A minibinder for a NarL/FixJ family response regulator

We start with a 65-residue minibinder that lays its first and third helices against a largely helical face of its target, a DNA-binding NarL/FixJ family response regulator from Bacteroidota. Nothing here was measured in an experiment: both the structures and the effects on binding are computational predictions.

The target sequence, possibly a single domain of the protein: MFKKVLVAEDLDTISLTVVHALQELGVADVRYVKYCDDAYLKIKRAIIDEEPFDLLISDLSFKTDHRENKLTSGEDLIEAVKKVQPTIKTIIFSIEDKSFRIKSLFNKLDINAYVLKGRNSIPELKKTIQRIYTDDEKIISDELSYALRDKSLCEIENYDIVLLRSLSKGLTVEEIVSEFRQSKIMPNSISSLEKRINKLKIYFKANNNVHLIALAKDFGLV

The starting binder: SLEILDGDQENDVEFIRILLNQYRARAPGPRADAIARKFTGARTFEDFMEVNRLLLEVDLEEMRQ

Co-folded model of the target and the binder:
């Protein structure tokens, strides 16, 4: 079983329930935090102490309160954590059920599992933890596995979503170059953007930019 | 008044102090001095987490360069 687990969850009742479930599974060291910045600090400290966390369970959305934070989402947290501890196992435990978001998490962040919050979510979370520990498989619910069958959607990066959103606003390639340079988004040359737009048209089987935008909207990317 | 911290919180605060001293050594100047004043004036665990936020912002900026 996992030895040291961190839970990043802003709701105390959910946190206590997840902690209790982990204790029932025999996890010796369970910690929880309400903020992504605190989770990141504890992970870095644990690495230096030579007692790293072996599993992170994180929500995606953290509500804003009186305390300002630099890392504001579970996506931001996992991205930062994976840079300092690439081997950590990760589970997302969230209410978010949009298929392209979930595919992005597996592809971009290499998460091990996604568990949808709901009526039976604690038994499902416990089974998922056991499966990740023994089988080292990517685990997703049956209803979400349908969205992951199309590998073309799995190759969409955050860069592509920003590009598609700019195209959907009616910006020219030249205007997008200017916008990306101001935001320091790389690559940002005309040739790089045109090449990427063509690659996206191939991925979506789009005939032109108008068709590409229409397909991107149909898939919920914009 | 000063908040009483538990042992885990004290370890987090000590680690924040280490991170601050590393930043002050590699980039001395007004920004590092301002963060150090916030650490010295910190009264609650949340005050120390504000110092952590500022240091995390520095680290993310340095990764982008």
């Amino acid at each position: 079983m996992f030895k040291k687990v961190l839970v990043a969850e802003d709701l105390d009742t959910i946190s206590l329930t997840v902690v209790h479930a982990l204790q029932e599974l025999g996890v010796a060291d369970v910690r929880y935090v309400k903020y992504c910045d605190d989770a990141y600090l504890k992970i870095k400290r644990a690495i230096i102490d030579e007692e790293p966390f072996d599993l992170l369970i994180s929500d995606l959305s953290f509500k804003t309160d009186h305390r300002e934070n630099k890392l504001t989402s579970g996506e931001d947290l996992i991205e930062a954590v994976k840079k300092v501890q690439p081997t950590i196992k990760t589970i997302i435990f969230s209410i978010e059920d949009k298929s392209f978001r979930i595919k992005s998490l597996f592809n971009k962040l290499d998460i091990n599992a996604y568990v949808l919050k709901g009526r039976n979510s604690i038994p499902e979370l416990k089974k998922t933890i056991q499966r990740i520990y023994t089988d080292d498989e990517k685990i997703i619910s049956d209803e979400l596995s349908y969205a992951l069958r199309d590998k073309s959607l799995c190759e969409i990066e955050n860069y592509d979503i920003v590009l598609l959103r700019s195209l959907s606003k009616g910006l020219t390639v030249e205007e997008i170059v200017s916008e990306f340079r101001q935001s320091k988004i790389m690559p940002n040359s005309i040739s790089s953007l045109e090449k990427r737009i063509n690659k996206l048209k191939i991925y979506f089987k789009a005939n032109n930019n108008v068709h590409l935008i229409a397909l991107a909207k149909d898939f919920g990317l914009v | 008044s000063l908040e009483i911290l538990d042992g885990d919180q004290e370890n987090d605060v000590e680690f924040i102090r280490i991170l601050l001293n590393q930043y002050r050594a590699r980039a001395p100047g007004p920004r590092a001095d301002a963060i150090a004043r916030k650490f010295t004036g910190a009264r609650t665990f949340e005050d120390f987490m504000e110092v952590n936020r500022l240091l995390l912002e520095v680290d993310l900026e340095e990764m982008r360069q």

On binder helix 1, Asp8 and Asp12 meet a basic patch around target Lys42 and Arg45, while Phe15 and Ile16 cover target Leu41. On helix 3, Leu56 rests by target Tyr40, and Asp59 pairs with target Lys44. Each trial edits the best binder so far, which we call the reference.

The first trial is Asp12Tyr. The aspartate touches target Leu41 and forms salt bridges with Lys42 and Arg45. The edit is predicted to weaken binding greatly. No reliable pose emerges, but a bulky, neutral ring presumably cannot replace that charge pairing.

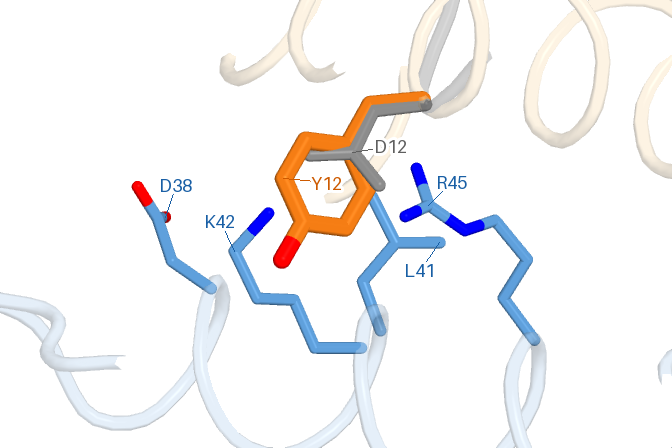
Asp12Tyr laid onto the reference pose, with the old side chain gray, the new one orange, and target Asp38, Leu41, Lys42 and Arg45 blue. Throughout, dashed lines are the polar contacts of just the one model drawn; the text goes by what most predictions agree on, which may be fewer bonds.

Next comes Asp8Trp/Asn52Val. Binder Asp8 pairs with target Arg31, Lys42 and Arg45, and Asn52 leans on target Leu41. This variant is less likely to bind, by the model, and its placement is uncertain. Losing the acid is a plausible cause, though the two edits cannot be separated.

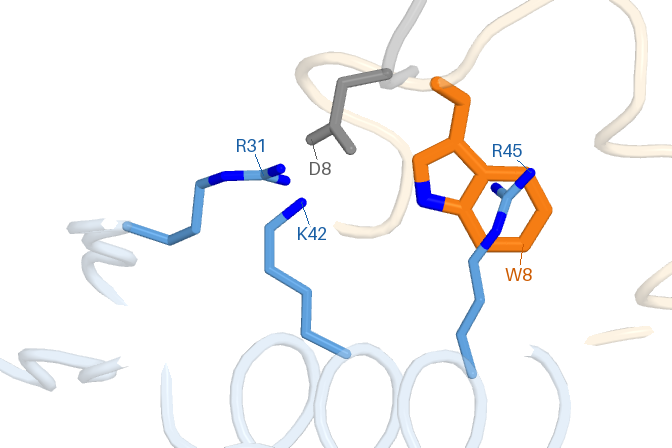
Asp8Trp beside target Arg31, Lys42 and Arg45.

Leu56Phe changes a leucine nestled among target Asp37, Tyr40, Lys70 and Leu71. Predicted binding is much weaker. There is no trustworthy pose to inspect, but the rigid ring may be too large for this niche.

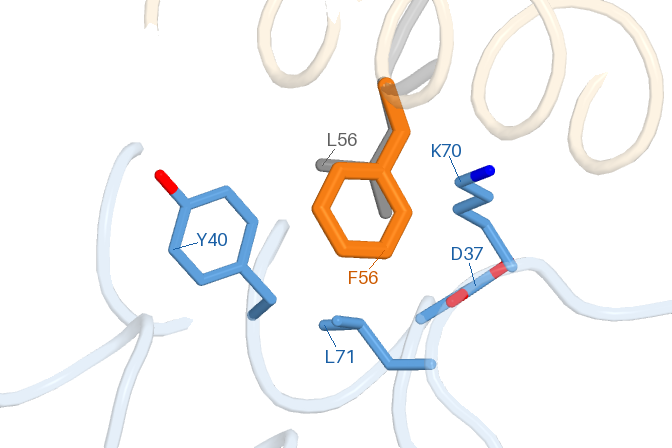
Leu56Phe laid onto the reference pose, with target Asp37, Tyr40, Lys70 and Leu71.

Now take Asn11Arg, where the asparagine lies against target Arg45. The edit is predicted to strengthen binding greatly, and it joins the reference. The arginine still touches Arg45, despite their like charges, and makes a salt bridge to target Asp49. That added reach probably explains the gain.

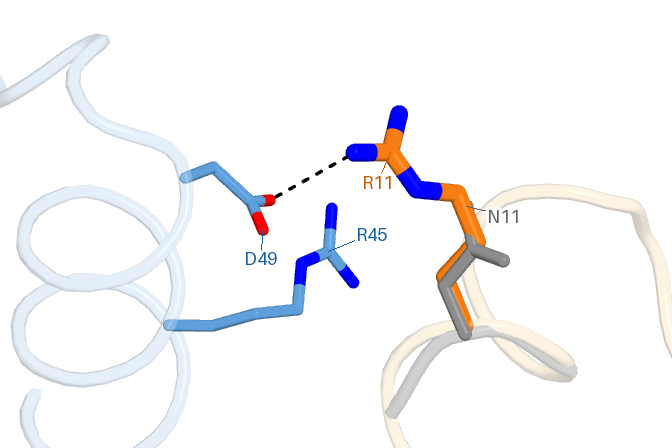
Asn11Arg with target Arg45 and Asp49.

Asp59Val replaces an aspartate that, in this reference, hydrogen-bonds to target Tyr40 and pairs with Lys44. By the model, the variant is far less likely to bind. Its position is unresolved, but valine's side chain can make neither polar interaction, which is the likely cost.

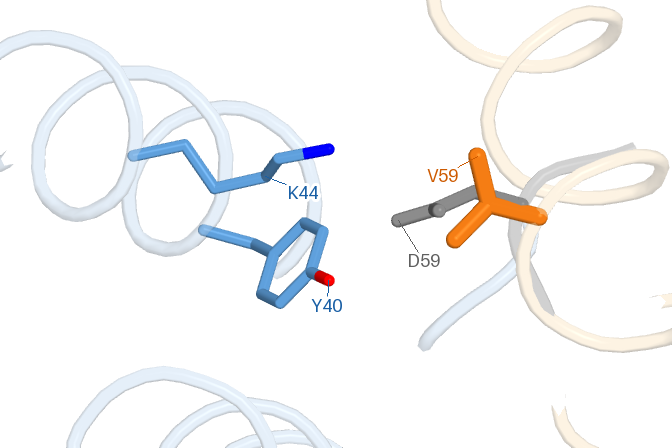
Asp59Val with target Tyr40 and Lys44.

In Ile16Leu/Leu56Phe, the old isoleucine touches target Leu41, and the old leucine fills the niche by target Tyr40. The pair is predicted to weaken binding sharply. Leu16 makes no lasting contact, while Phe56 leaves target Lys70 and Leu71 to lie against Cys36, Asp37, Tyr40 and Ala80. Binder Glu46 and Met49 also lose contacts. The ring may displace helix 3, consistent with its poor showing alone, though Leu16 could contribute.

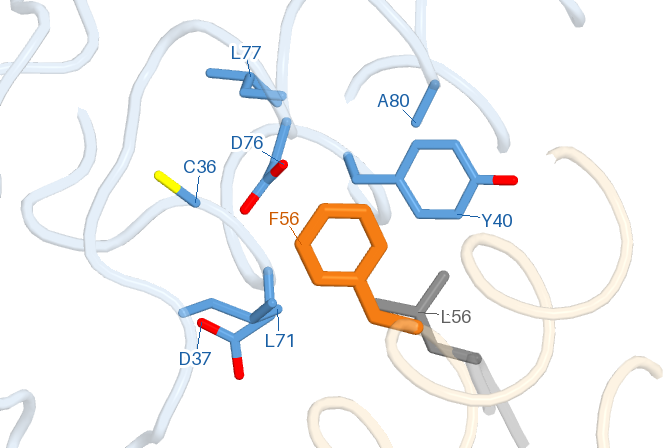
Leu56Phe among target Cys36, Asp37, Tyr40, Leu71 and Ala80.

Asp8Glu/Arg53Phe lengthens the acid at the basic patch and replaces an arginine that runs along the target's Glu68, Asn69 and Lys70 loop, pairing with Glu68. Binding is predicted to be far weaker, and no dependable pose results. The longer acid may fit badly, the loop salt bridge may be missed, or both.

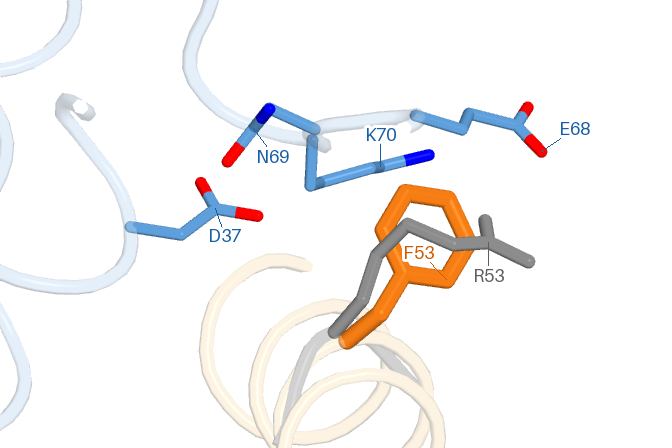
Arg53Phe with target Asp37, Glu68, Asn69 and Lys70.

With Asp12Gln/Glu46Ser, we change the aspartate that bridges target Lys42 and Arg45, and a glutamate hydrogen-bonded to target His66. The model finds this variant much less likely to bind and cannot place it with confidence. Both edits remove a negative charge, and the earlier tyrosine result casts suspicion on position 12 without settling the matter.

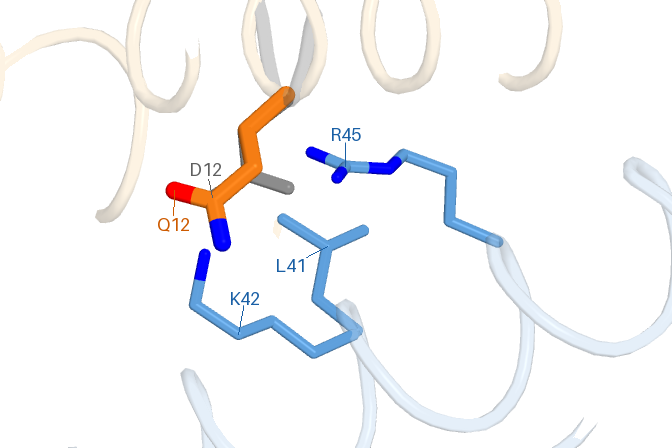
Asp12Gln laid onto the reference pose, with target Leu41, Lys42 and Arg45.

Glu57Asp shortens an acid that rests against target Lys70 and forms a salt bridge with it. Predicted binding is essentially unchanged, so the reference stays. The aspartate gives up the packing but keeps the salt bridge, suggesting that length matters little here.

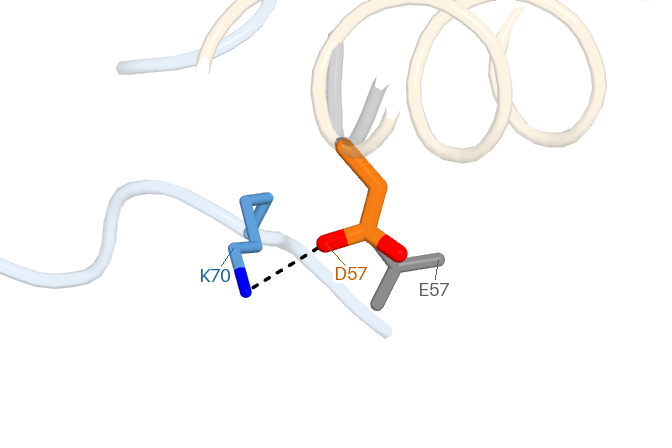
Glu57Asp beside target Lys70.

Consider Phe15Gln/Arg53Tyr. The phenylalanine covers target Leu41, Lys44, Arg45 and Ile48, and the arginine holds the target's Glu68 loop. Together the edits are predicted to weaken binding. The binder adopts a different pose, with Gln15 on target Leu16 and Tyr53 on target Thr17. Giving up a nonpolar contact and a salt bridge at once may make the original site less attractive.

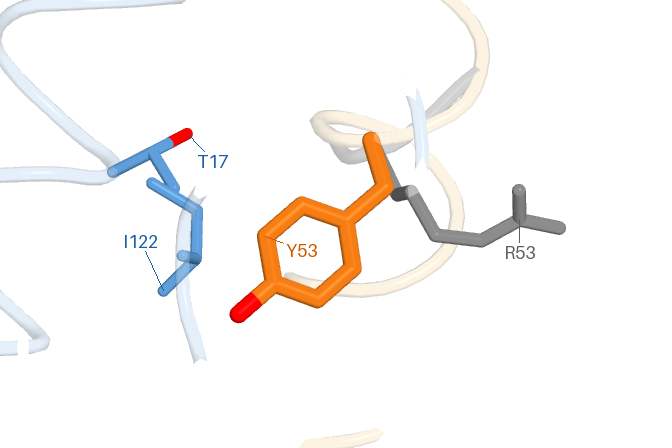
Arg53Tyr near target Thr17 and Ile122, with the reference binder laid onto the variant's pose.

Phe15Ala/Leu56Ile trims that same ring over target Leu41 and Ile48, and reshapes the leucine by target Tyr40. This design is more likely to bind, by the model, and both edits are carried forward. Ala15 touches only target Arg45, but binder Ile18 now reaches target Ile48, and binder Leu19 reaches target Lys44 and Ile48. Ile56 keeps the leucine's partners. A small residue at 15 may let its neighbours settle closer, although neither edit was tried alone.

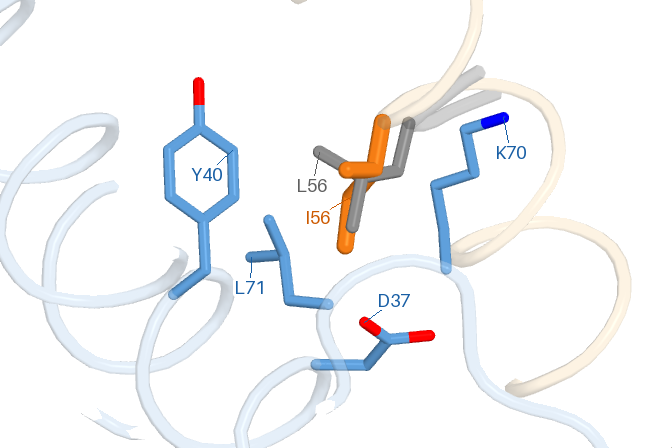
Leu56Ile among target Asp37, Tyr40, Lys70 and Leu71.

Asn52Arg replaces an asparagine that now hydrogen-bonds to the backbone of target Asp37 as well as touching Leu41. The prediction is much weaker binding, with no well-defined pose. A long, charged side chain may be hard to accommodate against that nonpolar leucine.

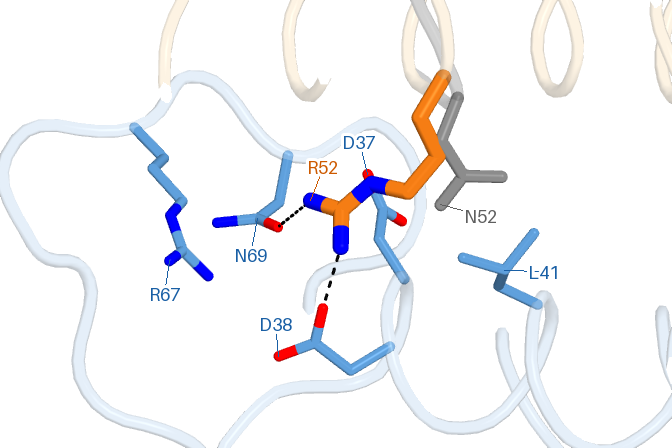
Asn52Arg with target Asp37, Asp38, Leu41, Arg67 and Asn69.

In Asp8Tyr/Arg53Lys, the old aspartate pairs with target Lys42 and Arg45, and the old arginine with target Glu68. Binding becomes far less likely, by the model. Lys53 preserves the salt bridge, but Tyr8 finds no stable partner, and binder Asp12 loses its bridge to target Arg45. This points toward disruption at the basic patch, though the lysine also packs less against the loop.

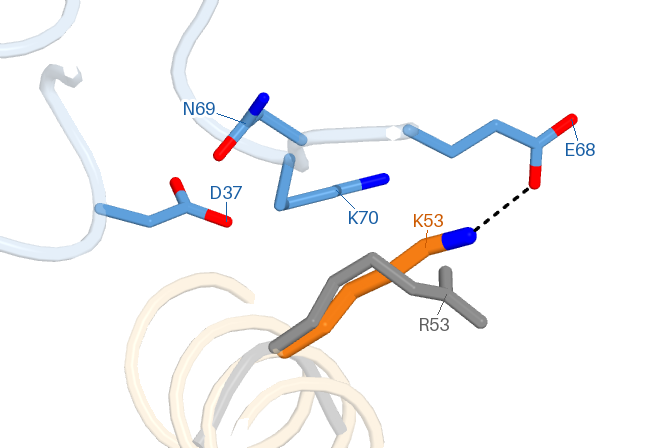
Arg53Lys with target Asp37, Glu68, Asn69 and Lys70.

Arg11Glu/Asn52Phe reverses the charge of the residue touching target Arg45 and Asp49, and replaces the asparagine by target Asp37 and Leu41. The combination is predicted to strengthen binding and becomes the reference. Glu11 forms a salt bridge with target Arg45 while sitting near the like-charged Asp49, so either charge finds a partner here. Phe52 lies against target Tyr40 and Leu41, and binder Arg53 loses its packing against target Glu68 and Asn69. Burying more nonpolar surface may help, as may the new charge pair, but we cannot divide the credit.

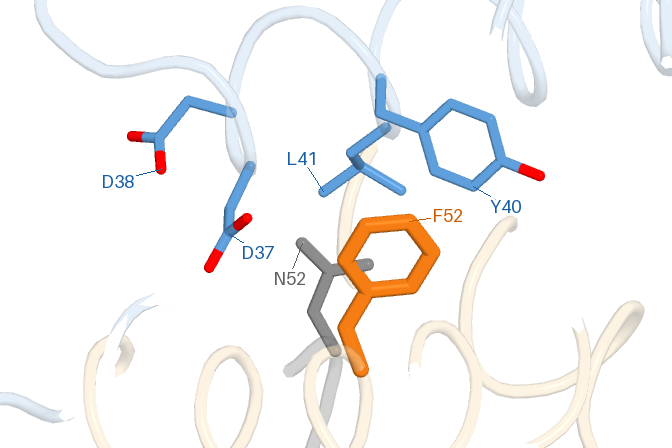
Asn52Phe with target Asp37, Asp38, Tyr40 and Leu41.

Arg53Gln/Met63Trp changes an arginine that now touches target Asp37 and Lys70, close to the positive Arg67, and a methionine on target Ala80 and Lys83. The variant is about as likely to bind, by the model, and is not kept. Gln53 hydrogen-bonds to target Asp37 and the Glu68 backbone, while Trp63 adds a contact with target Tyr40. These contacts do not explain why nothing is gained.

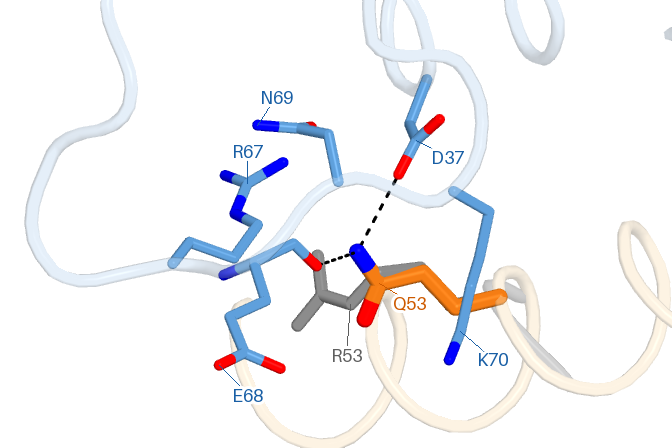
Arg53Gln with target Asp37, Arg67, Glu68, Asn69 and Lys70.

The best design in this series therefore carries Asn11Glu/Phe15Ala/Asn52Phe/Leu56Ile. It is predicted to bind far more strongly than the start, with a confidently modelled interface.

Its sequence: SLEILDGDQEEDVEAIRILLNQYRARAPGPRADAIARKFTGARTFEDFMEVFRLLIEVDLEEMRQ

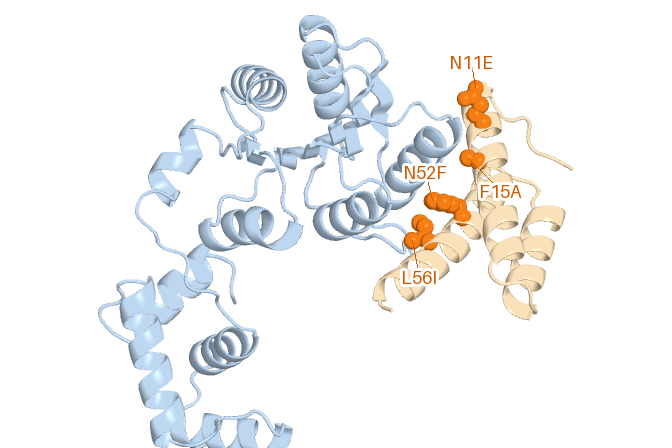
The whole final complex, with the target pale blue, the binder pale orange, and side chains that differ from the start as orange spheres.

So what does this target want? The predictions favor aspartates at binder positions 8 and 12, facing target Arg31, Lys42 and Arg45, and another at 59, facing target Tyr40 and Lys44. At binder position 11 they favor a long, charged side chain: arginine to reach target Asp49, or glutamate, tried only alongside Phe52, to pair with target Arg45.

Between these anchors, they favor well-fitted nonpolar packing over target Tyr40, Leu41 and Ile48. In the best binder that means phenylalanine at 52, isoleucine at 16 and 56, and a small alanine at 15, with Ile18 and Leu19 joining in. Binder positions 57 and 63 appear more tolerant, as does 53 when given glutamine. The predictions argue against removing the anchoring aspartates, putting arginine at 52, or crowding position 56 with phenylalanine.